# Mutating a minibinder against a Vibrio acyltransferase

The target is an acyltransferase from the Vibrio harveyi group, or possibly one domain of it.

Target sequence: MIKILKVFLKSGSSYFYHIWGFTKHFNNIEVPSFSARISPYAEIKKGVYSLGSSLIGRNVSIGMGTYINSGIINNAIIGEFCSVAYDVKIGMTEHVIDGPSTSPVYMRNEFGDAKLADKDNSYCLIGDHTWIGANAVILQGVKIGSHCVIGAGSIVTRDIPDNEVWAGSPAIYIRRKKSDD

Starting binder sequence: SKMEELLDLIAEFGKAAKILAKLYMKNERIKGAGEKVSKENRDAFNKQLAYVTDILEQIYKGHPEILAML

Here is the predicted structure of the unmutated complex.
């Protein structure tokens, strides 16, 4: 009985939260879409091009001219004029491997705090003019430079210097971008 | 009561959102006719957008006991 009422109230609050994010950011996005789920606490800079059907968490900043087609973005600073394709996963929460348990439920029950199962949050950085291919995964805390290319389906586990092309699972260096102007 | 305040905000949101939708559609019809949306119409839309956004913020932040259930 009480559980059912709590579910209704929680669902209603989530609805208003998403509409709030939409209206708050509407004028900063060149091609706004109601399909995007943007936290009202996210920083969406004026001139962001489009956010497609992405889910944008509260600790995210996105720069001018960037577009994101779809995916989940947490704990990330994405620069200007980035091309982020479909179904990306950037900055997902990770668990501590070498602790007593990776289970938030176990850590809450045993130690009183479910967050003890989580790694400390650290942001991803995606530099300006970087292209993130479809289905790429960028692990929490990874710093990717400017003018980079991340191949589709890649799992990026390490920092990437400016002007490099990386791909694979795990992603590895492929080459530097050519210096033809 | 706090519940009465929340219900009043939700009702005001409904009215304000309806006005916002009418202002949006008006401006889209003007654009579809190949015309520029006037400053007066842009200002009216932006003012209403800010008002709707403020109501939503009040709903979310003003009733944290409901949001804590998320």
């Amino acid at each position: 009985m009480i559980k059912i009422l709590k579910v209704f109230l929680k669902s209603g609050s989530s609805y208003f939260y998403h509409i709030w994010g939409f209206t708050k950011h509407f004028n900063n996005i060149e091609v706004p879409s109601f399909s995007a789920r943007i936290s009202p606490y996210a920083e969406i800079k004026k001139g962001v091009y489009s956010l497609g059907s992405s889910l944008i968490g509260r600790n995210v900043s996105i720069g001018m001219g960037t577009y994101i087609n779809s995916g989940i973005i947490n704990n990330a600073i994405i620069g200007e004029f980035c091309s982020v394709a479909y179904d990306v996963k950037i900055g997902m929460t990770e668990h501590v491997i070498d602790g007593p348990s990776t289970s938030p439920v176990y850590m809450r029950n045993e130690f009183g705090d479910a967050k003890l199962a989580d790694k400390d949050n650290s942001y991803c950085l995606i530099g300006d003019h970087t292209w993130i291919g479809a289905n790429a995964v960028i692990l929490q805390g990874v710093k990717i430079g400017s003018h980079c290319v991340i191949g589709a389906g890649s799992i990026v586990t390490r920092d990437i210097p400016d002007n490099e092309v990386w791909a694979g699972s795990p992603a590895i260096y492929i080459r530097r971008k050519k210096s033809d102007d | 009561s706090k519940m009465e305040e929340l219900l009043d905000l939700i009702a005001e949101f409904g009215k304000a959102a309806k006005i916002l939708a009418k202002l949006y559609m008006k401006n889209e019809r003007i654009k579809g006719a190949g015309e520029k949306v006037s400053k007066e119409n842009r200002d009216a839309f932006n003012k209403q957008l800010a008002y709707v956004t403020d109501i939503l913020e009040q709903i979310y932040k003003g009733h944290p006991e409901i949001l804590a259930m998320l």

All structures and binding outcomes here are computed predictions, and none has been measured.

## Around target F16

The first mutant, I10R with F13M, is predicted to be neutral. Both positions lie in the binder's first helix. R10 keeps the isoleucine's contact with target F16 and adds a hydrogen bond to target S13, while M13 covers target F16 and I19 as the phenylalanine does. Binder Y60 gains hydrogen bonds to the target backbone, but binder K61 and L70 lose their contacts, so gains and losses may cancel. The starting binder remains the parent sequence, on which the next mutant is built.

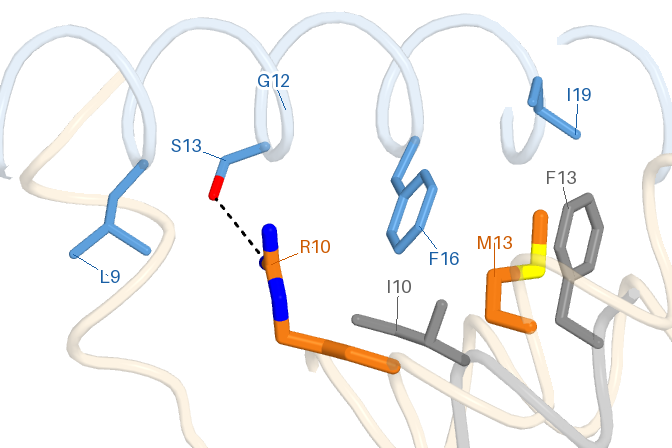
I10R and F13M beside target S13, F16 and I19, with old side chains in gray, new ones in orange and target residues in blue. In every panel, a dashed line is a polar contact in that particular model; the text follows the consensus of the predictions, so the two can differ.

Pairing I10K with N41D is predicted to be deleterious. In the parent sequence, I10 rests against target F16, and N41, in the second helix, has no lasting target contact. The mutant cannot be placed reliably on the target, so neither mutation can be singled out, and both are dropped.

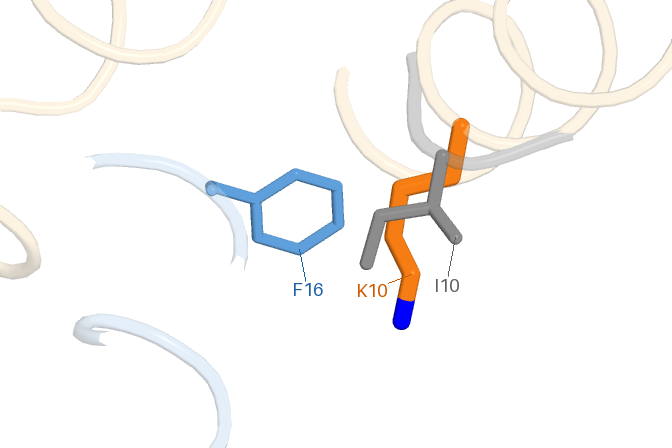
I10K next to target F16.

Y60H with H63F, in the second helix, is predicted to be strongly beneficial. H60 retains the tyrosine's contacts with target Y17 and W20. Where H63 has no steady partner, F63 lies against target L9, G12, S13 and F16. Glycine leaves a hollow on a helix surface, and a nonpolar ring plausibly fills this one, although the two mutations are not tested separately. Binder L67 also reaches target K6 and K10, while binder K61 loosens from target W20 and Y41. This mutant becomes the parent sequence.

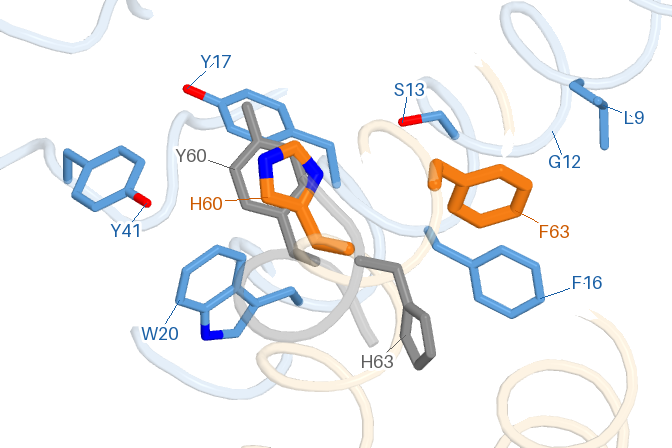
Y60H and H63F with target L9, G12, S13, F16, Y17 and W20.

## The periphery and the ends of the interface

The combination of E4K and K36E is predicted to be strongly deleterious. Neither binder E4, in the first helix, nor binder K36, in the connecting loop, steadily contacts the target, yet reversing their charges leaves no dependable model of the complex. The contacts do not explain this result.

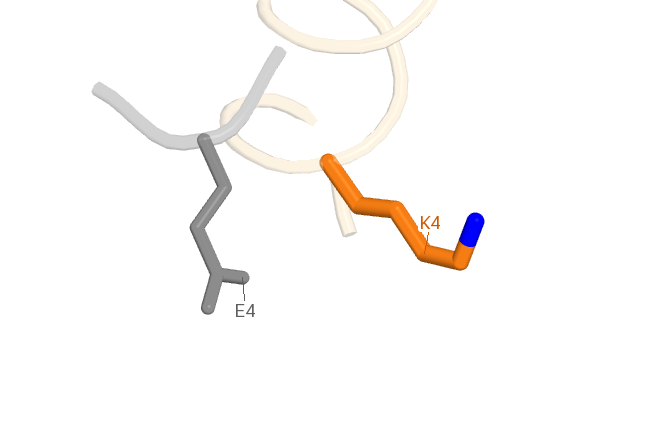
E4K, with no target residue near enough to show.

N46H plus L70W is predicted to be strongly deleterious, and the binder's placement becomes uncertain. In the parent sequence, N46 hydrogen bonds to target N27 at one end of the interface, and the terminal L70 meets target L5 and K6 at the other. Histidine may miss the amide's bonding geometry, or tryptophan may be too bulky for the leucine's spot.

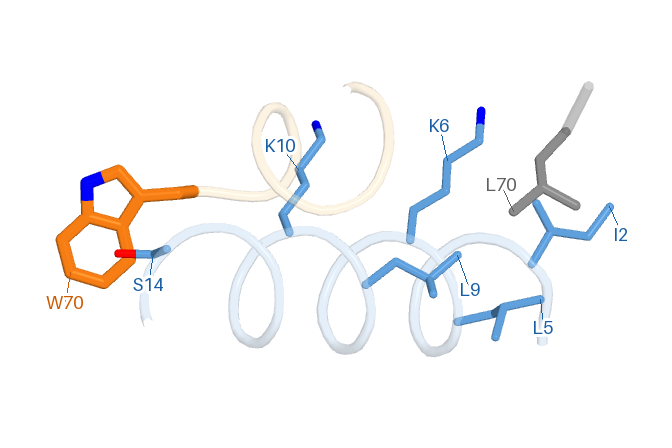
L70W overlaid on the parent sequence's pose, near target I2, L5, K6 and L9.

## Along the target's helical face

For L49I with F63Y, the effect is predicted to be strongly deleterious, with no trustworthy bound arrangement. Binder L49 normally sits against target T23 and F26, and isoleucine moves its branch point closer to the backbone. Tyrosine adds a hydroxyl to the ring lying over target G12, where a polar group could be costly to bury. Either conservative-looking mutation could spoil a close fit.

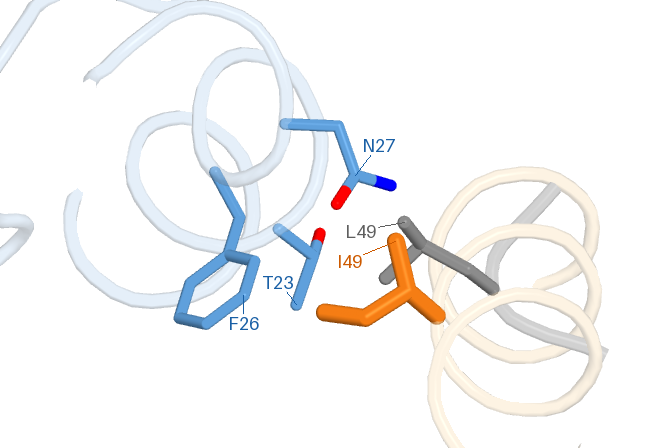
L49I beside target T23, F26 and N27.

The triple mutant I10Y, T53Q and E57F is predicted to be strongly deleterious. In the parent sequence, I10 contacts target F16, T53 hydrogen bonds to target T23 and leans on target K24, and E57 lies along target W20. Glutamine may be too long to reproduce the threonine's bond, and the new rings may crowd the interface, but there is no reliable complex in which to check.

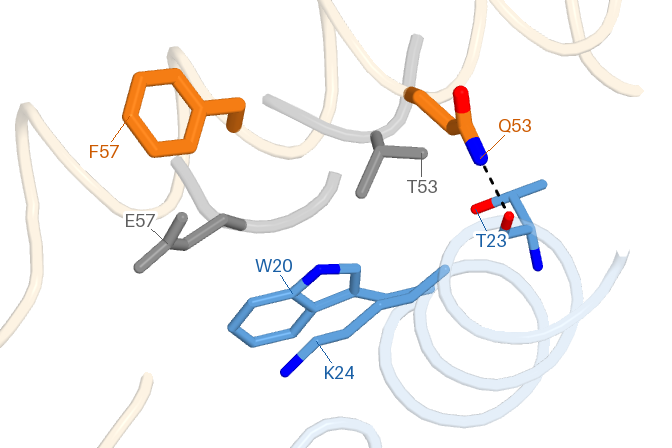
T53Q and E57F with target W20, T23 and K24.

Together, E57M and I59L are predicted to be strongly deleterious, leaving the binding mode unresolved. Binder E57 and I59, both in the second helix, contact target W20 and F16 respectively. Both replacements are hydrophobic and comfortable in helices, which suggests that those qualities alone are not enough beside these aromatic residues.

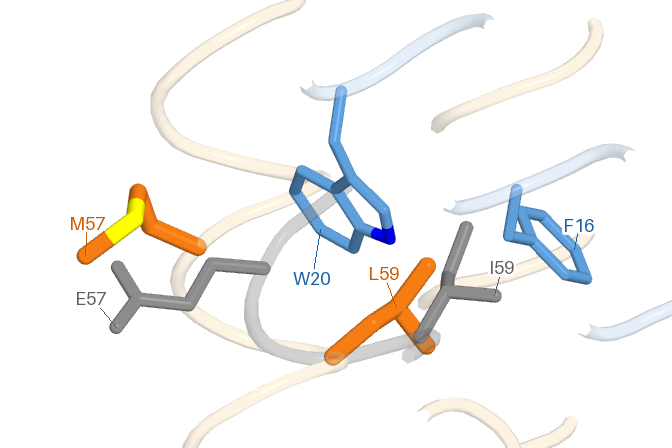
E57M and I59L near target W20 and F16.

Combining F13Y, F63N and L70V is predicted to be strongly deleterious. Binder Y13 still reaches target F16 and I19, but N63 gives up the whole patch around target G12, and the shorter V70 no longer holds target L5 and K6. Binder L67 also shifts from target K6 and K10 to S13. Lost nonpolar packing along the binder's C-terminal end is the likeliest explanation.

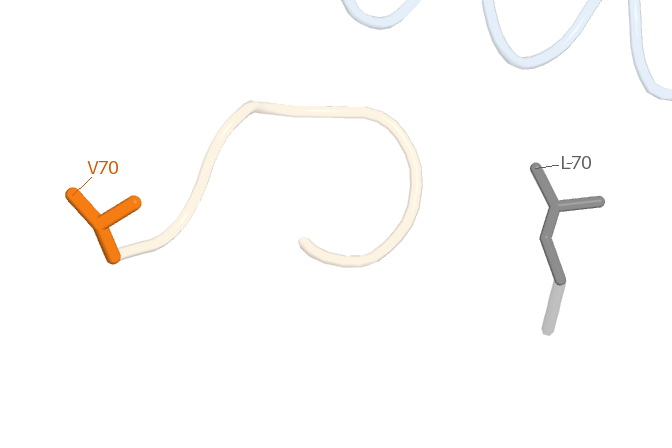
L70V with the parent binder overlaid on the mutant's pose and no target residue close enough to draw.

V52A with L70I is predicted to be strongly deleterious and yields no convincing placement. Binder V52, in the second helix, only grazes target T23, while binder L70 contacts target L5 and K6. Alanine might remove support within the binder, or isoleucine might fit the terminal site poorly.

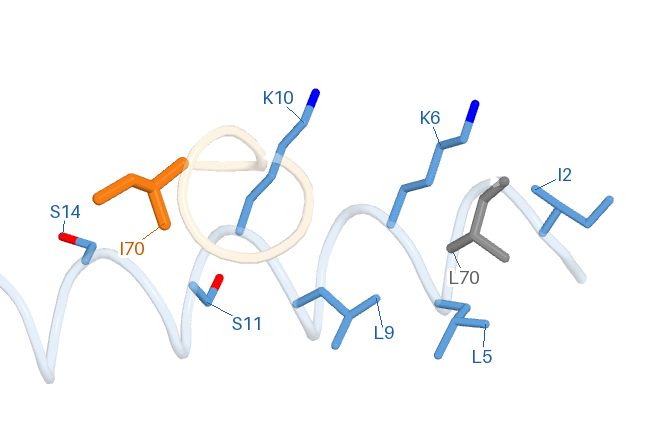
L70I overlaid on the parent sequence's pose, with target I2, L5, K6 and L9.

In the first helix, I10L with Y24W is predicted to be strongly deleterious. The original residues touch target F16 and F26 respectively, and the mutant's own contacts cannot be read with confidence. Hydrophobic and aromatic character are preserved, so altered shape or size is a reasonable suspect. The parent sequence still carries only Y60H and H63F.

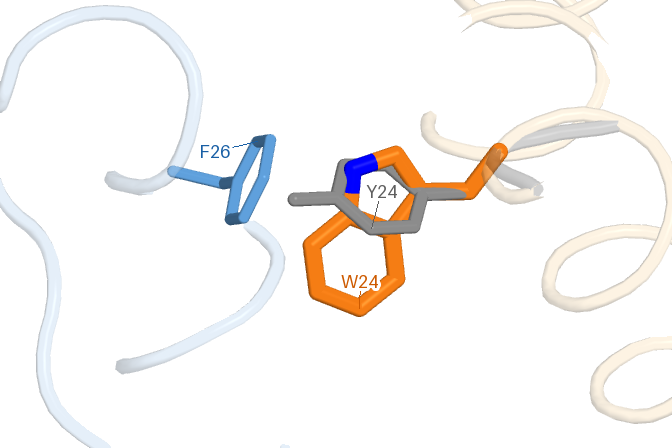
Y24W overlaid on the parent sequence's pose, beside target F26.

## Target S13 and positions outside the interface

E35K, K36E and P64D together are predicted to be beneficial. Binder loop positions 35 and 36 make no steady target contact before or after. Neither does P64, but D64 hydrogen bonds to target S13. Binder H60 now bonds to that serine's side chain and backbone, and binder I66 meets target L9, while binder I10 loses target F16 and binder F13 loses target I19.

Aspartate is a good acceptor for a serine hydroxyl, and removing proline may let the second helix settle closer, though no mutant isolates P64D. All three mutations enter the parent sequence.

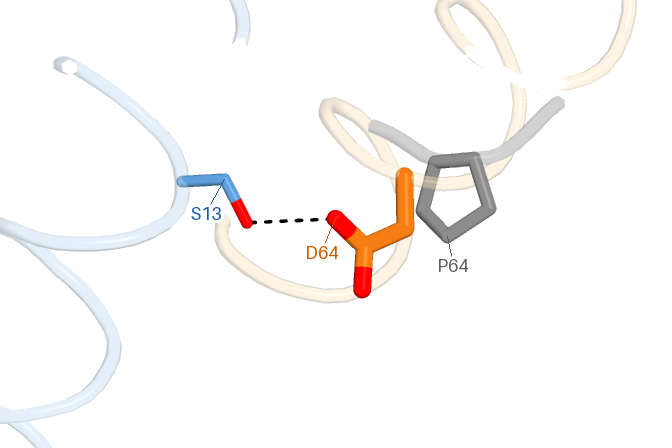
P64D next to target S13.

Adding E4K and K15P is predicted to be beneficial. Both sit in the first helix without steady target contacts, old or new, so the interface offers no explanation. Proline usually disrupts a helix, which makes this a poor basis for a general rule. Both mutations are kept. The parent sequence now includes E4K and K36E, the pair that fares badly earlier, so their predicted effect appears to depend on the surrounding sequence.

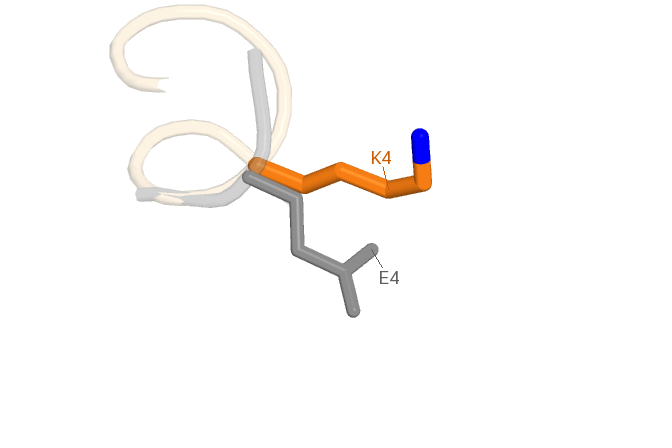
E4K, with no target residue within drawing range.

## The aromatic surface of target F16, W20 and F26

The mutant carrying L56Y and I59F is predicted to be strongly deleterious. Binder L56 nestles among target F16, I19, W20 and T23, with binder I59 flanking target F16. Larger, rigid rings probably overfill this central region, although the mutant gives no credible complex to confirm it.

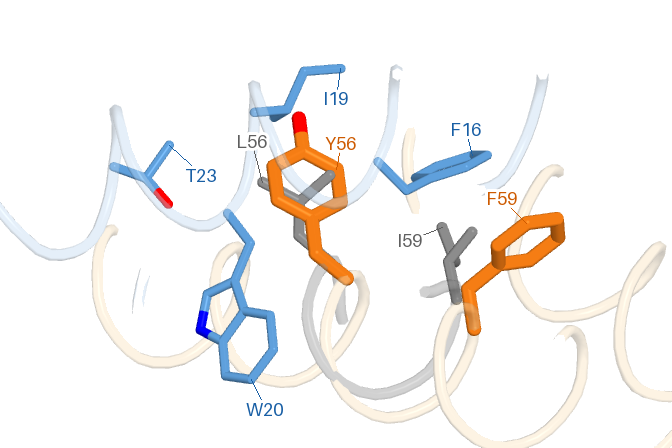
L56Y and I59F among target F16, I19, W20 and T23.

Introducing F45L, F63L and D64S is predicted to be strongly deleterious. Binder L45 loses the phenylalanine's contact with target F26. Binder L63 keeps target G12, S13 and F16 but misses L9, and binder S64 merely brushes target S13 where aspartate makes a hydrogen bond. Binder H60 and I66 also lose target F16 and L9 respectively. Each replacement is smaller, and each seems to fall short of a partner.

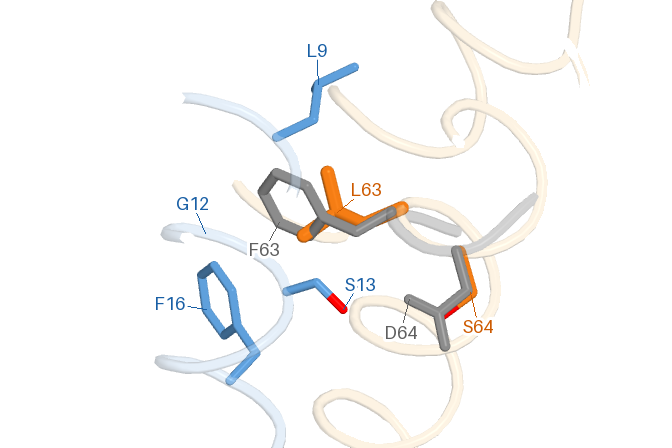
F63L and D64S with target L9, G12, S13 and F16.

E57L with K61Y is predicted to be strongly deleterious. Binder L57 keeps the glutamate's contact with target W20. Where binder K61 only skims target W20 and Y41, Y61 lies against the former and hydrogen bonds to the latter. These richer contacts do not account for the outcome. One possibility is that E57 and K61, about a turn apart, stabilize their helix as a charge pair. Neither mutation is kept.

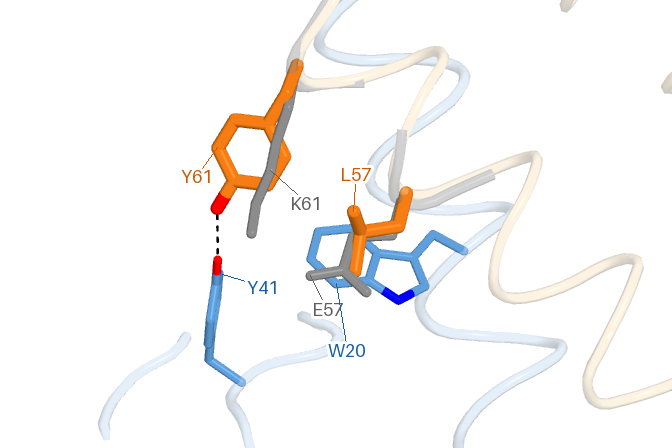
E57L and K61Y beside target W20 and Y41.

## The interface as a whole

The best design carries E4K, K15P, E35K, K36E, Y60H, H63F and P64D, a set predicted to be strongly beneficial relative to the start, and its interface is modelled with confidence.

Final binder sequence: SKMKELLDLIAEFGPAAKILAKLYMKNERIKGAGKEVSKENRDAFNKQLAYVTDILEQIHKGFDEILAML

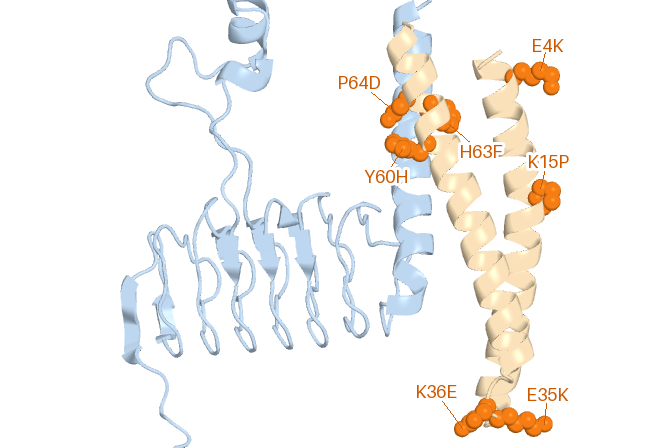
The final complex, with the target in pale blue, the binder in pale orange and side chains that differ from the start as orange spheres.

The predictions favor a closely fitted nonpolar stripe along the binder's second helix. At its center, medium-sized aliphatic L56 and I59 meet target F16, supported by binder F13. Toward one end, binder aromatics Y24 and F45 join L49 around target F26, while the short polar binder residues N46 and T53 hydrogen bond to target N27 and T23.

Toward the other end, the favored arrangement has a phenyl ring at binder position 63 over target G12, with binder H60 and D64 as hydrogen-bonding partners for target S13. Aliphatic binder residues I66, L67 and L70 extend the coverage along the target's N-terminal stretch.

Because every mutant combines mutations, advice on single positions is tentative. The predictions argue against shrinking binder F63 or making it polar, putting rings at binder positions 56 and 59, replacing binder L70, and trading binder E57 for a hydrophobic residue. They also give no reason to assume that a conservative swap is safe, or that an added contact makes a better design.